# Substitutions in an antibody Fv directed at a Paenibacillus HTH domain

The target was an HTH araC/xylS-type domain-containing protein from Paenibacillus.

Target sequence: MERQYRYFERIIAYMEGNYMKDLSLEQLCAEVSLSTTYVNHILKSCTHRTFIHVLNEIRIKKACEYLEDDRLKVREIAEKTGFRSSKYFIKIFKDMQGVTPGQYKR

Starting Fv, with VH and VL each numbered sequentially: VH: QVQLVESGAEVKKPGSSVKVSCKASGGTFRRLTISWVRQAPGQGPEWMGGILPRADAAKYAPKFQGRVTITADDFAGTVYMELSSLRSEDTAMYYCAKSLTGGWSYDFDVWGKGTTVTVSS VL: QSVLTQPPSVSAAPGQKVTISCSGSSSNSGFGLYSWYQQLPGTAPKLLIYDFFKRPSGIPDRFSGSKSGTSATLGITGLQTGDEADYYCGTYDISVNKYMVFGGGTKLTVL

All structures and binding outcomes below were predicted by computation, and none was measured.

1. The predicted outcome for tryptophan in place of VH Thr101, relative to the starting Fv, was a wash. In CDR-H3, the threonine had only grazed target Lys61, whereas the indole lay against it. A ring can pair well with the hydrocarbon stem of a lysine, but this contact apparently added little. The starting Fv remained the working design.

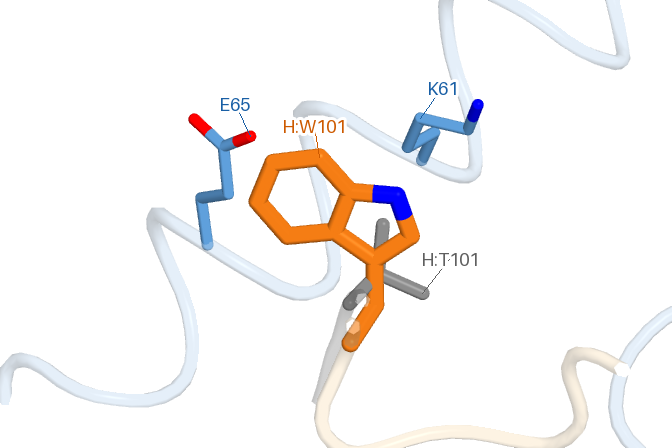
Tryptophan in place of VH Thr101 near target Lys61 and Glu65, with the old side chain gray, the new one orange and target residues blue. Each close-up shows one of several predicted models, with close polar atoms joined by dashes; the text counts only contacts that most of the models share.

2. Lysine in place of VH Arg31 left the predicted hold on the target as it was. The CDR-H1 arginine had both leaned against target Glu68 and formed a salt bridge with it. Lysine kept the packing without the bridge, which suggested that this ion pair was dispensable. The substitution was not retained.

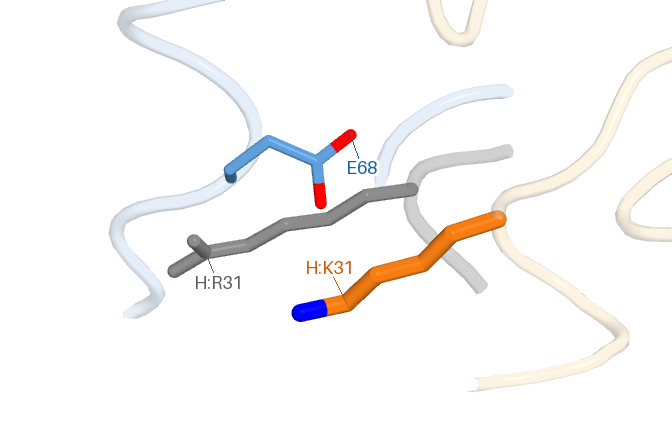
Lysine in place of VH Arg31, beside target Glu68.

3. With tyrosine in place of VH Arg54 and alanine in place of VH Gly102, the target was expected to be held far more weakly. Arg54, in CDR-H2, had paired with target Glu68 and met target Tyr104 through packing and hydrogen bonds. The CDR-H3 backbone at Gly102 had also bonded to Tyr104. The variant could not be placed reliably on the target, so its contacts were unknown and neither substitution could be blamed alone. Both were dropped.

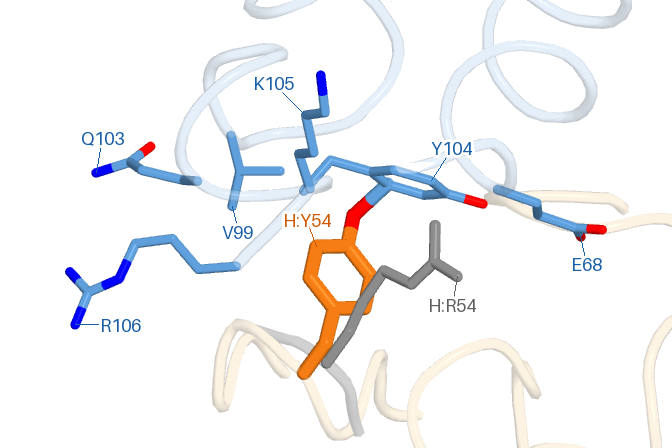
Tyrosine in place of VH Arg54, with target Glu68, Val99 and Gln103 through Arg106.

4. Phenylalanine in place of VH Leu52, together with threonine in place of VH Gly103, was predicted to reduce affinity relative to the working design. Leu52 in CDR-H2 had rested against target Tyr104, while the backbone of Gly103 in CDR-H3 had hydrogen-bonded to it. Larger side chains might have crowded this region, but the modelled binding position was too uncertain to show that. The pair was set aside.

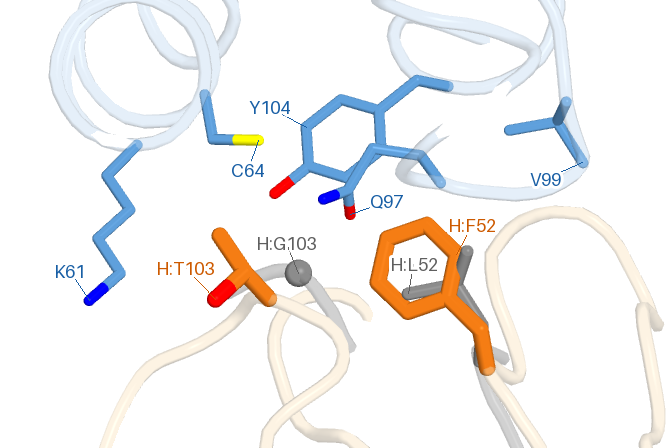
Phenylalanine in place of VH Leu52 and threonine in place of VH Gly103, with target Lys61, Cys64, Gln97, Val99 and Tyr104.

5. The variant with isoleucine in place of VL Leu33 was predicted to bind far better than the working design. This CDR-L1 position exchanged contact with target Thr47 for contact with target Arg49. Elsewhere in VL, Phe31 gained packing against target His48, Phe52 against target Thr47, and Ile94 against target Met96, although VH Gly102 lost its bond to target Tyr104. Isoleucine matches leucine in size but branches closer to the backbone, and that shape may have reseated the VL loops. This variant became the working design.

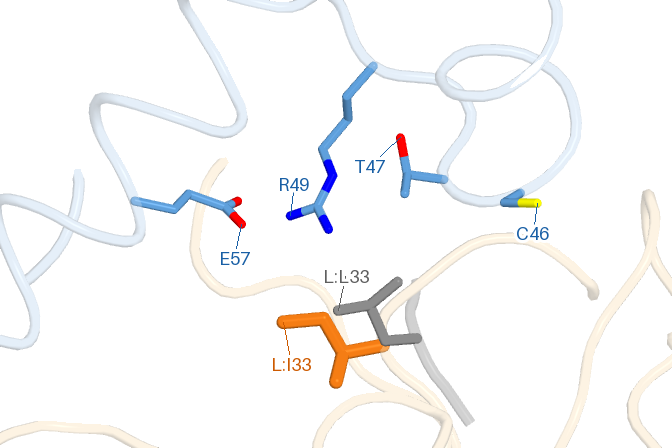
Isoleucine in place of VL Leu33, with target Cys46, Thr47, Arg49 and Glu57.

6. With asparagine in place of VL Ser95, predicted binding held steady. The CDR-L3 serine had touched and hydrogen-bonded to target His53, whereas asparagine only brushed target Arg49. Meanwhile, VH Gly102 recovered its backbone bond to target Tyr104. Either these changes offset each other or neither mattered much. Serine was kept.

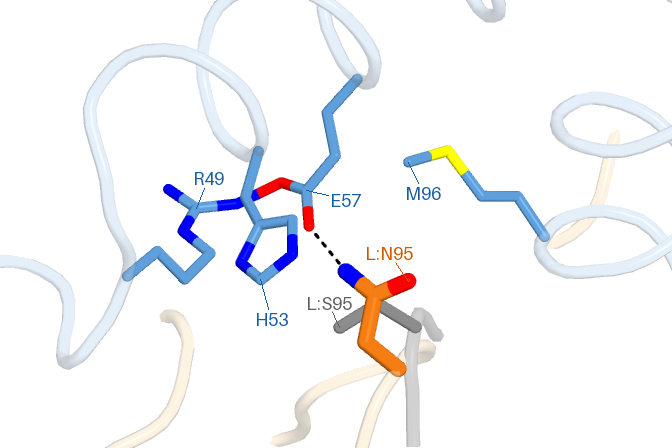
Asparagine in place of VL Ser95, with target Arg49, His53, Glu57 and Met96.

7. For tyrosine in place of VH Ala57, the computed outcome against the working design was a gain. The small CDR-H2 alanine had scarcely reached target Val99, but the ring covered both Gly98 and Val99 in that target loop. A glycine leaves its backbone exposed, and beside a valine it plausibly offered a good seat for a flat ring. The gain came despite VL Ser95 losing its contacts with target His53, and tyrosine was carried forward.

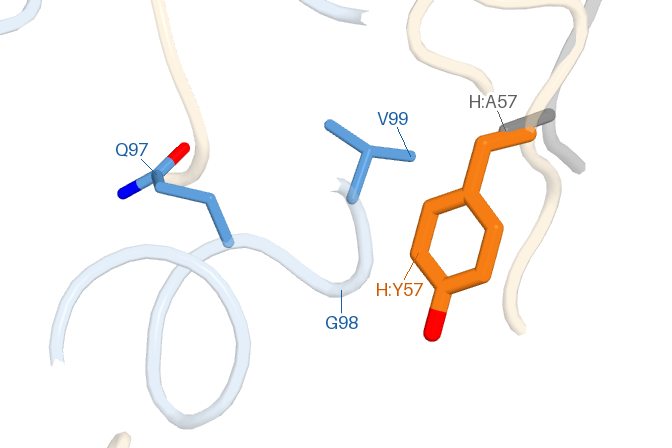
Tyrosine in place of VH Ala57, with target Gln97, Gly98 and Val99.

8. Tryptophan in place of VH Thr101, tried on this newer working design, left the computed grip unchanged. Threonine now had no consistent partner, and tryptophan again reached target Lys61. The same result in two backgrounds suggested that extra bulk here was tolerated but unproductive. Threonine stayed.

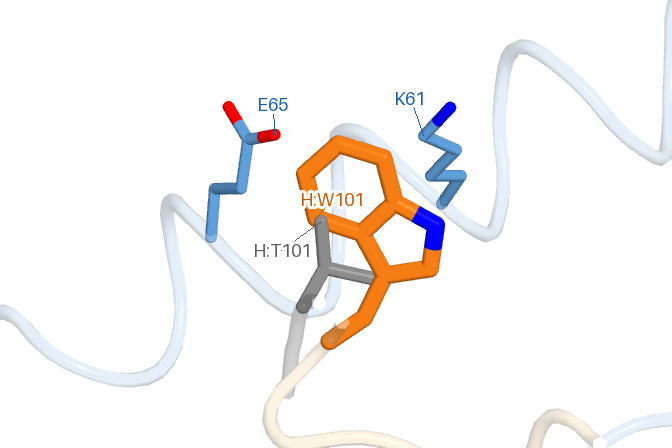
Tryptophan in place of VH Thr101, with target Lys61 and Glu65.

9. Were tyrosine adopted in place of VH Gly103 and lysine in place of VL Phe53, the target was predicted to be held much more loosely. VH Tyr103 kept the backbone bond to target Tyr104 and added packing against it and target Lys61 and Cys64. In CDR-L2, however, Phe53 had covered Tyr5, Phe8, Glu9 and Ile12 along a target helix, and lysine offered only a salt bridge to Glu9. Other VL contacts, with target Tyr5, Glu16 and Arg49, also disappeared. Uncovering that largely nonpolar surface was a plausible cause, though the two substitutions were not separated. Neither was kept.

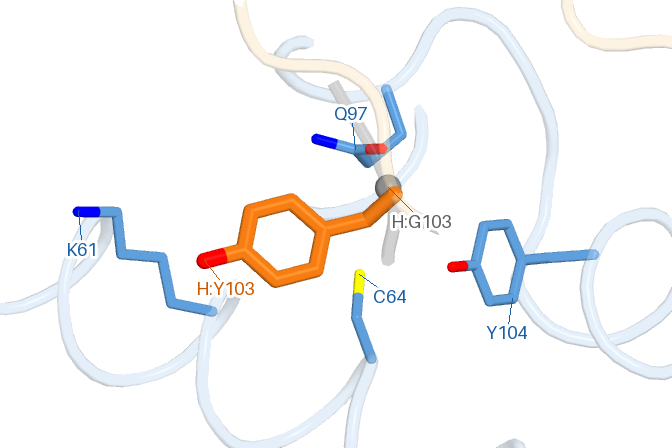
Tyrosine in place of VH Gly103, with target Lys61, Cys64, Gln97 and Tyr104.

10. Serine in place of VH Leu52 was predicted to lower affinity sharply compared with the working design. Leucine had supplied a nonpolar surface for target Tyr104, and the short, polar serine found no lasting partner. A new salt bridge from VH Arg31 to target Asp70 and a backbone bond from VL Gly65 to target Tyr5 did not compensate. This lone substitution pointed to the packing against Tyr104 as important, and leucine was retained.

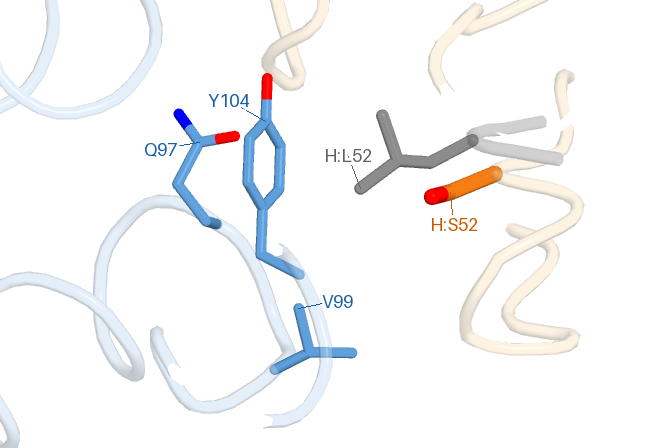
Serine in place of VH Leu52, with target Gln97, Val99 and Tyr104.

11. For the variant with phenylalanine in place of VH Arg54 and threonine in place of VL Lys98, modelled binding was far worse. The ring touched target Val99, Gln103 and Tyr104, but could not reproduce arginine's salt bridge to target Glu68 or its bond to the Tyr104 backbone. VH Leu52 also lost contact with Tyr104. In CDR-L3, threonine gave up the lysine's hydrogen bond to the backbone of target Asp95. Either substitution could have been responsible, and both were discarded.

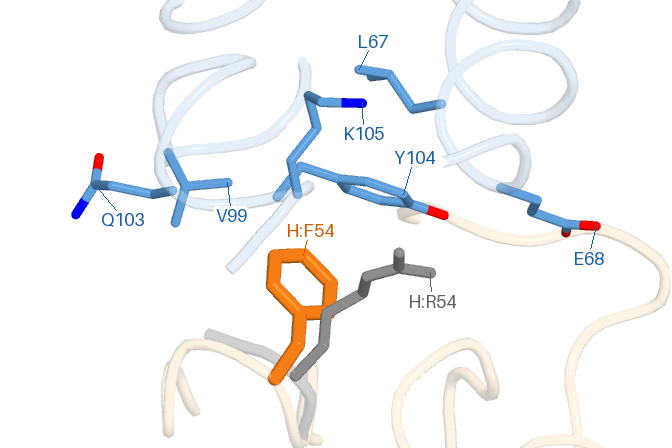
Phenylalanine in place of VH Arg54, with target Leu67, Glu68, Val99, Gln103, Tyr104 and Lys105.

12. With proline in place of VH Tyr57, predicted binding deteriorated greatly from that of the working design. The cover over target Gly98 and Val99 vanished, and nearby VH Arg54 lost its hold on target Glu68 and Tyr104. New contacts from VH Arg30 and Arg31 did not make up the difference. Since the earlier alanine had coexisted with those Arg54 contacts, proline's constrained backbone may have disturbed CDR-H2 beyond simply removing a ring. Tyrosine stayed.

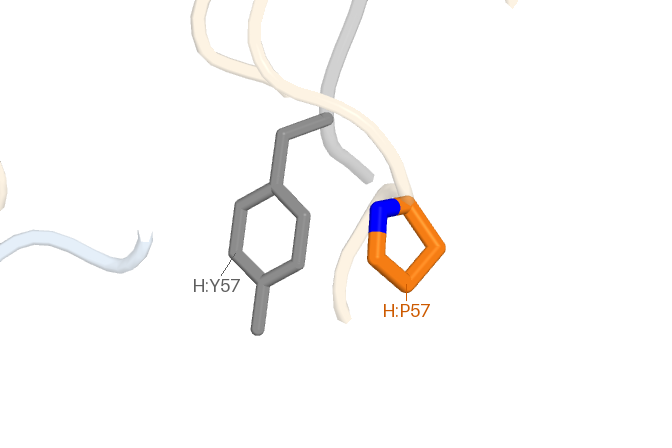
Proline in place of VH Tyr57, with the previous binder superimposed on the new pose and no target residue near enough to be drawn.

13. Asparagine in place of VH Arg54 was computed to be neither a gain nor a loss against the working design. The salt bridge to target Glu68 went, but the amide hydrogen-bonded to the backbone of target Tyr104, Lys105 and Arg106 and lay against Arg106. VH Arg31 also left Glu68, and both it and VH Arg30 paired with target Asp70. Positive charge at VH position 54 therefore seemed optional when hydrogen bonding to the target's tail was preserved. Arginine remained in the working design.

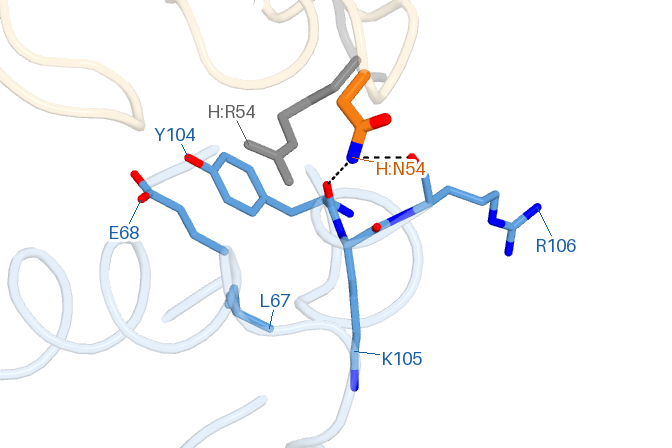
Asparagine in place of VH Arg54, with target Leu67, Glu68, Tyr104, Lys105 and Arg106.

14. Serine in place of VL Phe53 left the modelled hold looser than in the working design. Serine touched and hydrogen-bonded to target Tyr5, but was too short to reach target Phe8, Glu9 and Ile12. A polar bond was apparently a poor exchange for broad aromatic packing, consistent with the lysine in variant 9. Phenylalanine was kept.

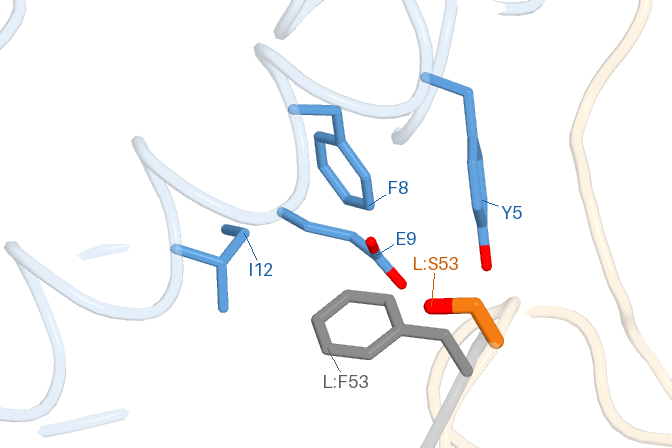
Serine in place of VL Phe53, with target Tyr5, Phe8, Glu9 and Ile12.

15. With phenylalanine in place of VH Ser105 and histidine in place of VL Tyr92, the target was expected to be held more tightly. The CDR-H3 serine had made no stable contact, whereas the ring settled against target Lys61, Cys64 and Gln97. Neither tyrosine nor histidine at the CDR-L3 position engaged the target consistently in this background, while framework VL Lys67 gained contact with target Cys46. Filling unused space with the ring was a plausible explanation, but an indirect contribution from histidine could not be excluded. Both substitutions entered the working design.

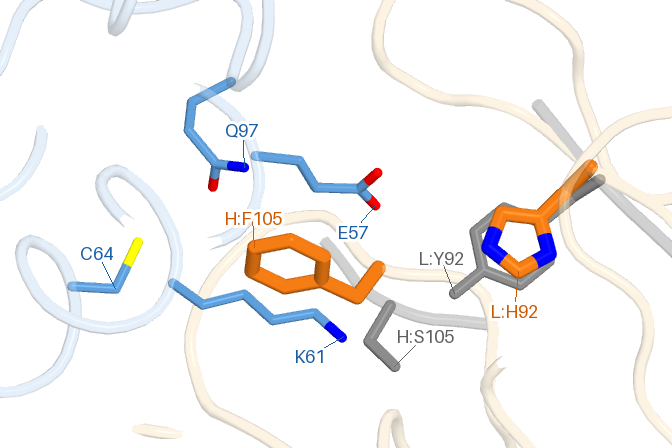
Phenylalanine in place of VH Ser105 and histidine in place of VL Tyr92, with target Glu57, Lys61, Cys64 and Gln97.

16. Histidine in place of VH Arg30 was predicted to weaken affinity relative to the working design. The CDR-H1 arginine had hydrogen-bonded to the backbone of target Lys105, while the shorter histidine only skimmed target Arg106. VL Ile33 also lost contact with target Arg49. New polar contacts from VH Arg31 and relief of like-charge approaches at VL Asp51 and Asp93 did not offset this. Arginine's reach may have mattered, and it was retained.

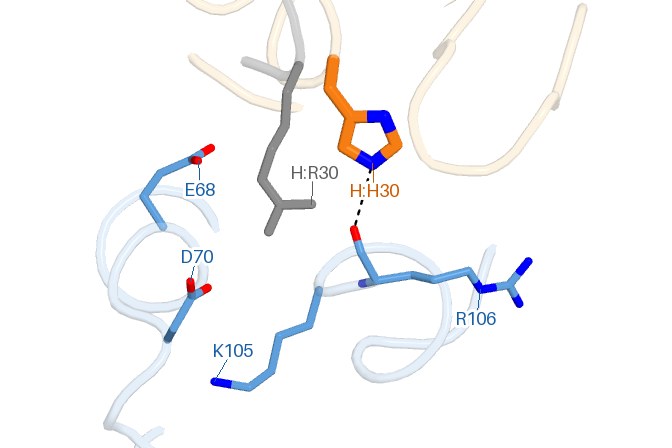
Histidine in place of VH Arg30, with target Glu68, Asp70, Lys105 and Arg106.

17. The variant with lysine in place of VH Tyr57 was modelled as binding worse than the working design. Lysine made only glancing contact with target Gly98, and neighbouring VH Ala55 lost its packing against target Val99. Together with the alanine and proline results, this suggested that the site rewarded a broad, flat side chain rather than length alone. The substitution was rejected.

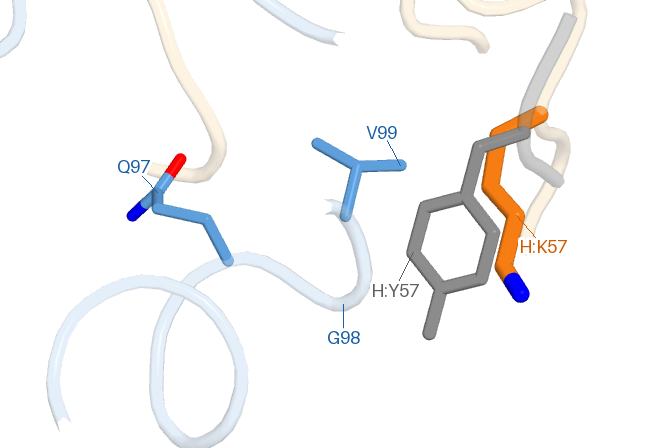
Lysine in place of VH Tyr57, with target Gln97, Gly98 and Val99.

The best design overall was variant 15, carrying VH Tyr57 and Phe105 and VL Ile33 and His92. Its interface was modelled with confidence, and it was predicted to bind far better than the starting Fv.

Final sequence: VH: QVQLVESGAEVKKPGSSVKVSCKASGGTFRRLTISWVRQAPGQGPEWMGGILPRADYAKYAPKFQGRVTITADDFAGTVYMELSSLRSEDTAMYYCAKSLTGGWFYDFDVWGKGTTVTVSS VL: QSVLTQPPSVSAAPGQKVTISCSGSSSNSGFGIYSWYQQLPGTAPKLLIYDFFKRPSGIPDRFSGSKSGTSATLGITGLQTGDEADYYCGTHDISVNKYMVFGGGTKLTVL

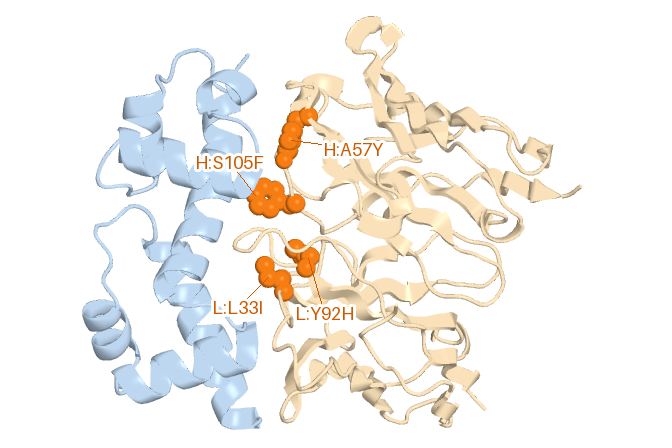
The whole final complex, with the target pale blue, the binder pale orange and side chains differing from the start shown as orange spheres.

Against this target, the predictions favored well-fitted nonpolar side chains at several sites: leucine at VH 52 against target Tyr104, tyrosine at VH 57 over target Gly98 and Val99, and phenylalanine at VL 53 along the target helix from Tyr5 to Ile12. They strongly preferred isoleucine to leucine at VL 33, near target Arg49. They also favored phenylalanine at VH 105, against target Lys61, Cys64 and Gln97, although this was tested only alongside VL His92.

At the target's C-terminal tail, the predictions favored side chains able to hydrogen-bond to the backbone: arginine at VH 30, and arginine or asparagine at VH 54. Individual salt bridges to target Glu68 appeared replaceable, and a larger residue at VH 101 brought no benefit.

The predictions disfavored serine at VH 52 or VL 53, lysine or proline at VH 57, and histidine at VH 30. Aromatic rings at VH 52 or 54, lysine at VL 53 and replacements for VH Gly102 or Gly103 appeared only in unfavorable pairs, so they warranted caution, but their individual effects remained unknown.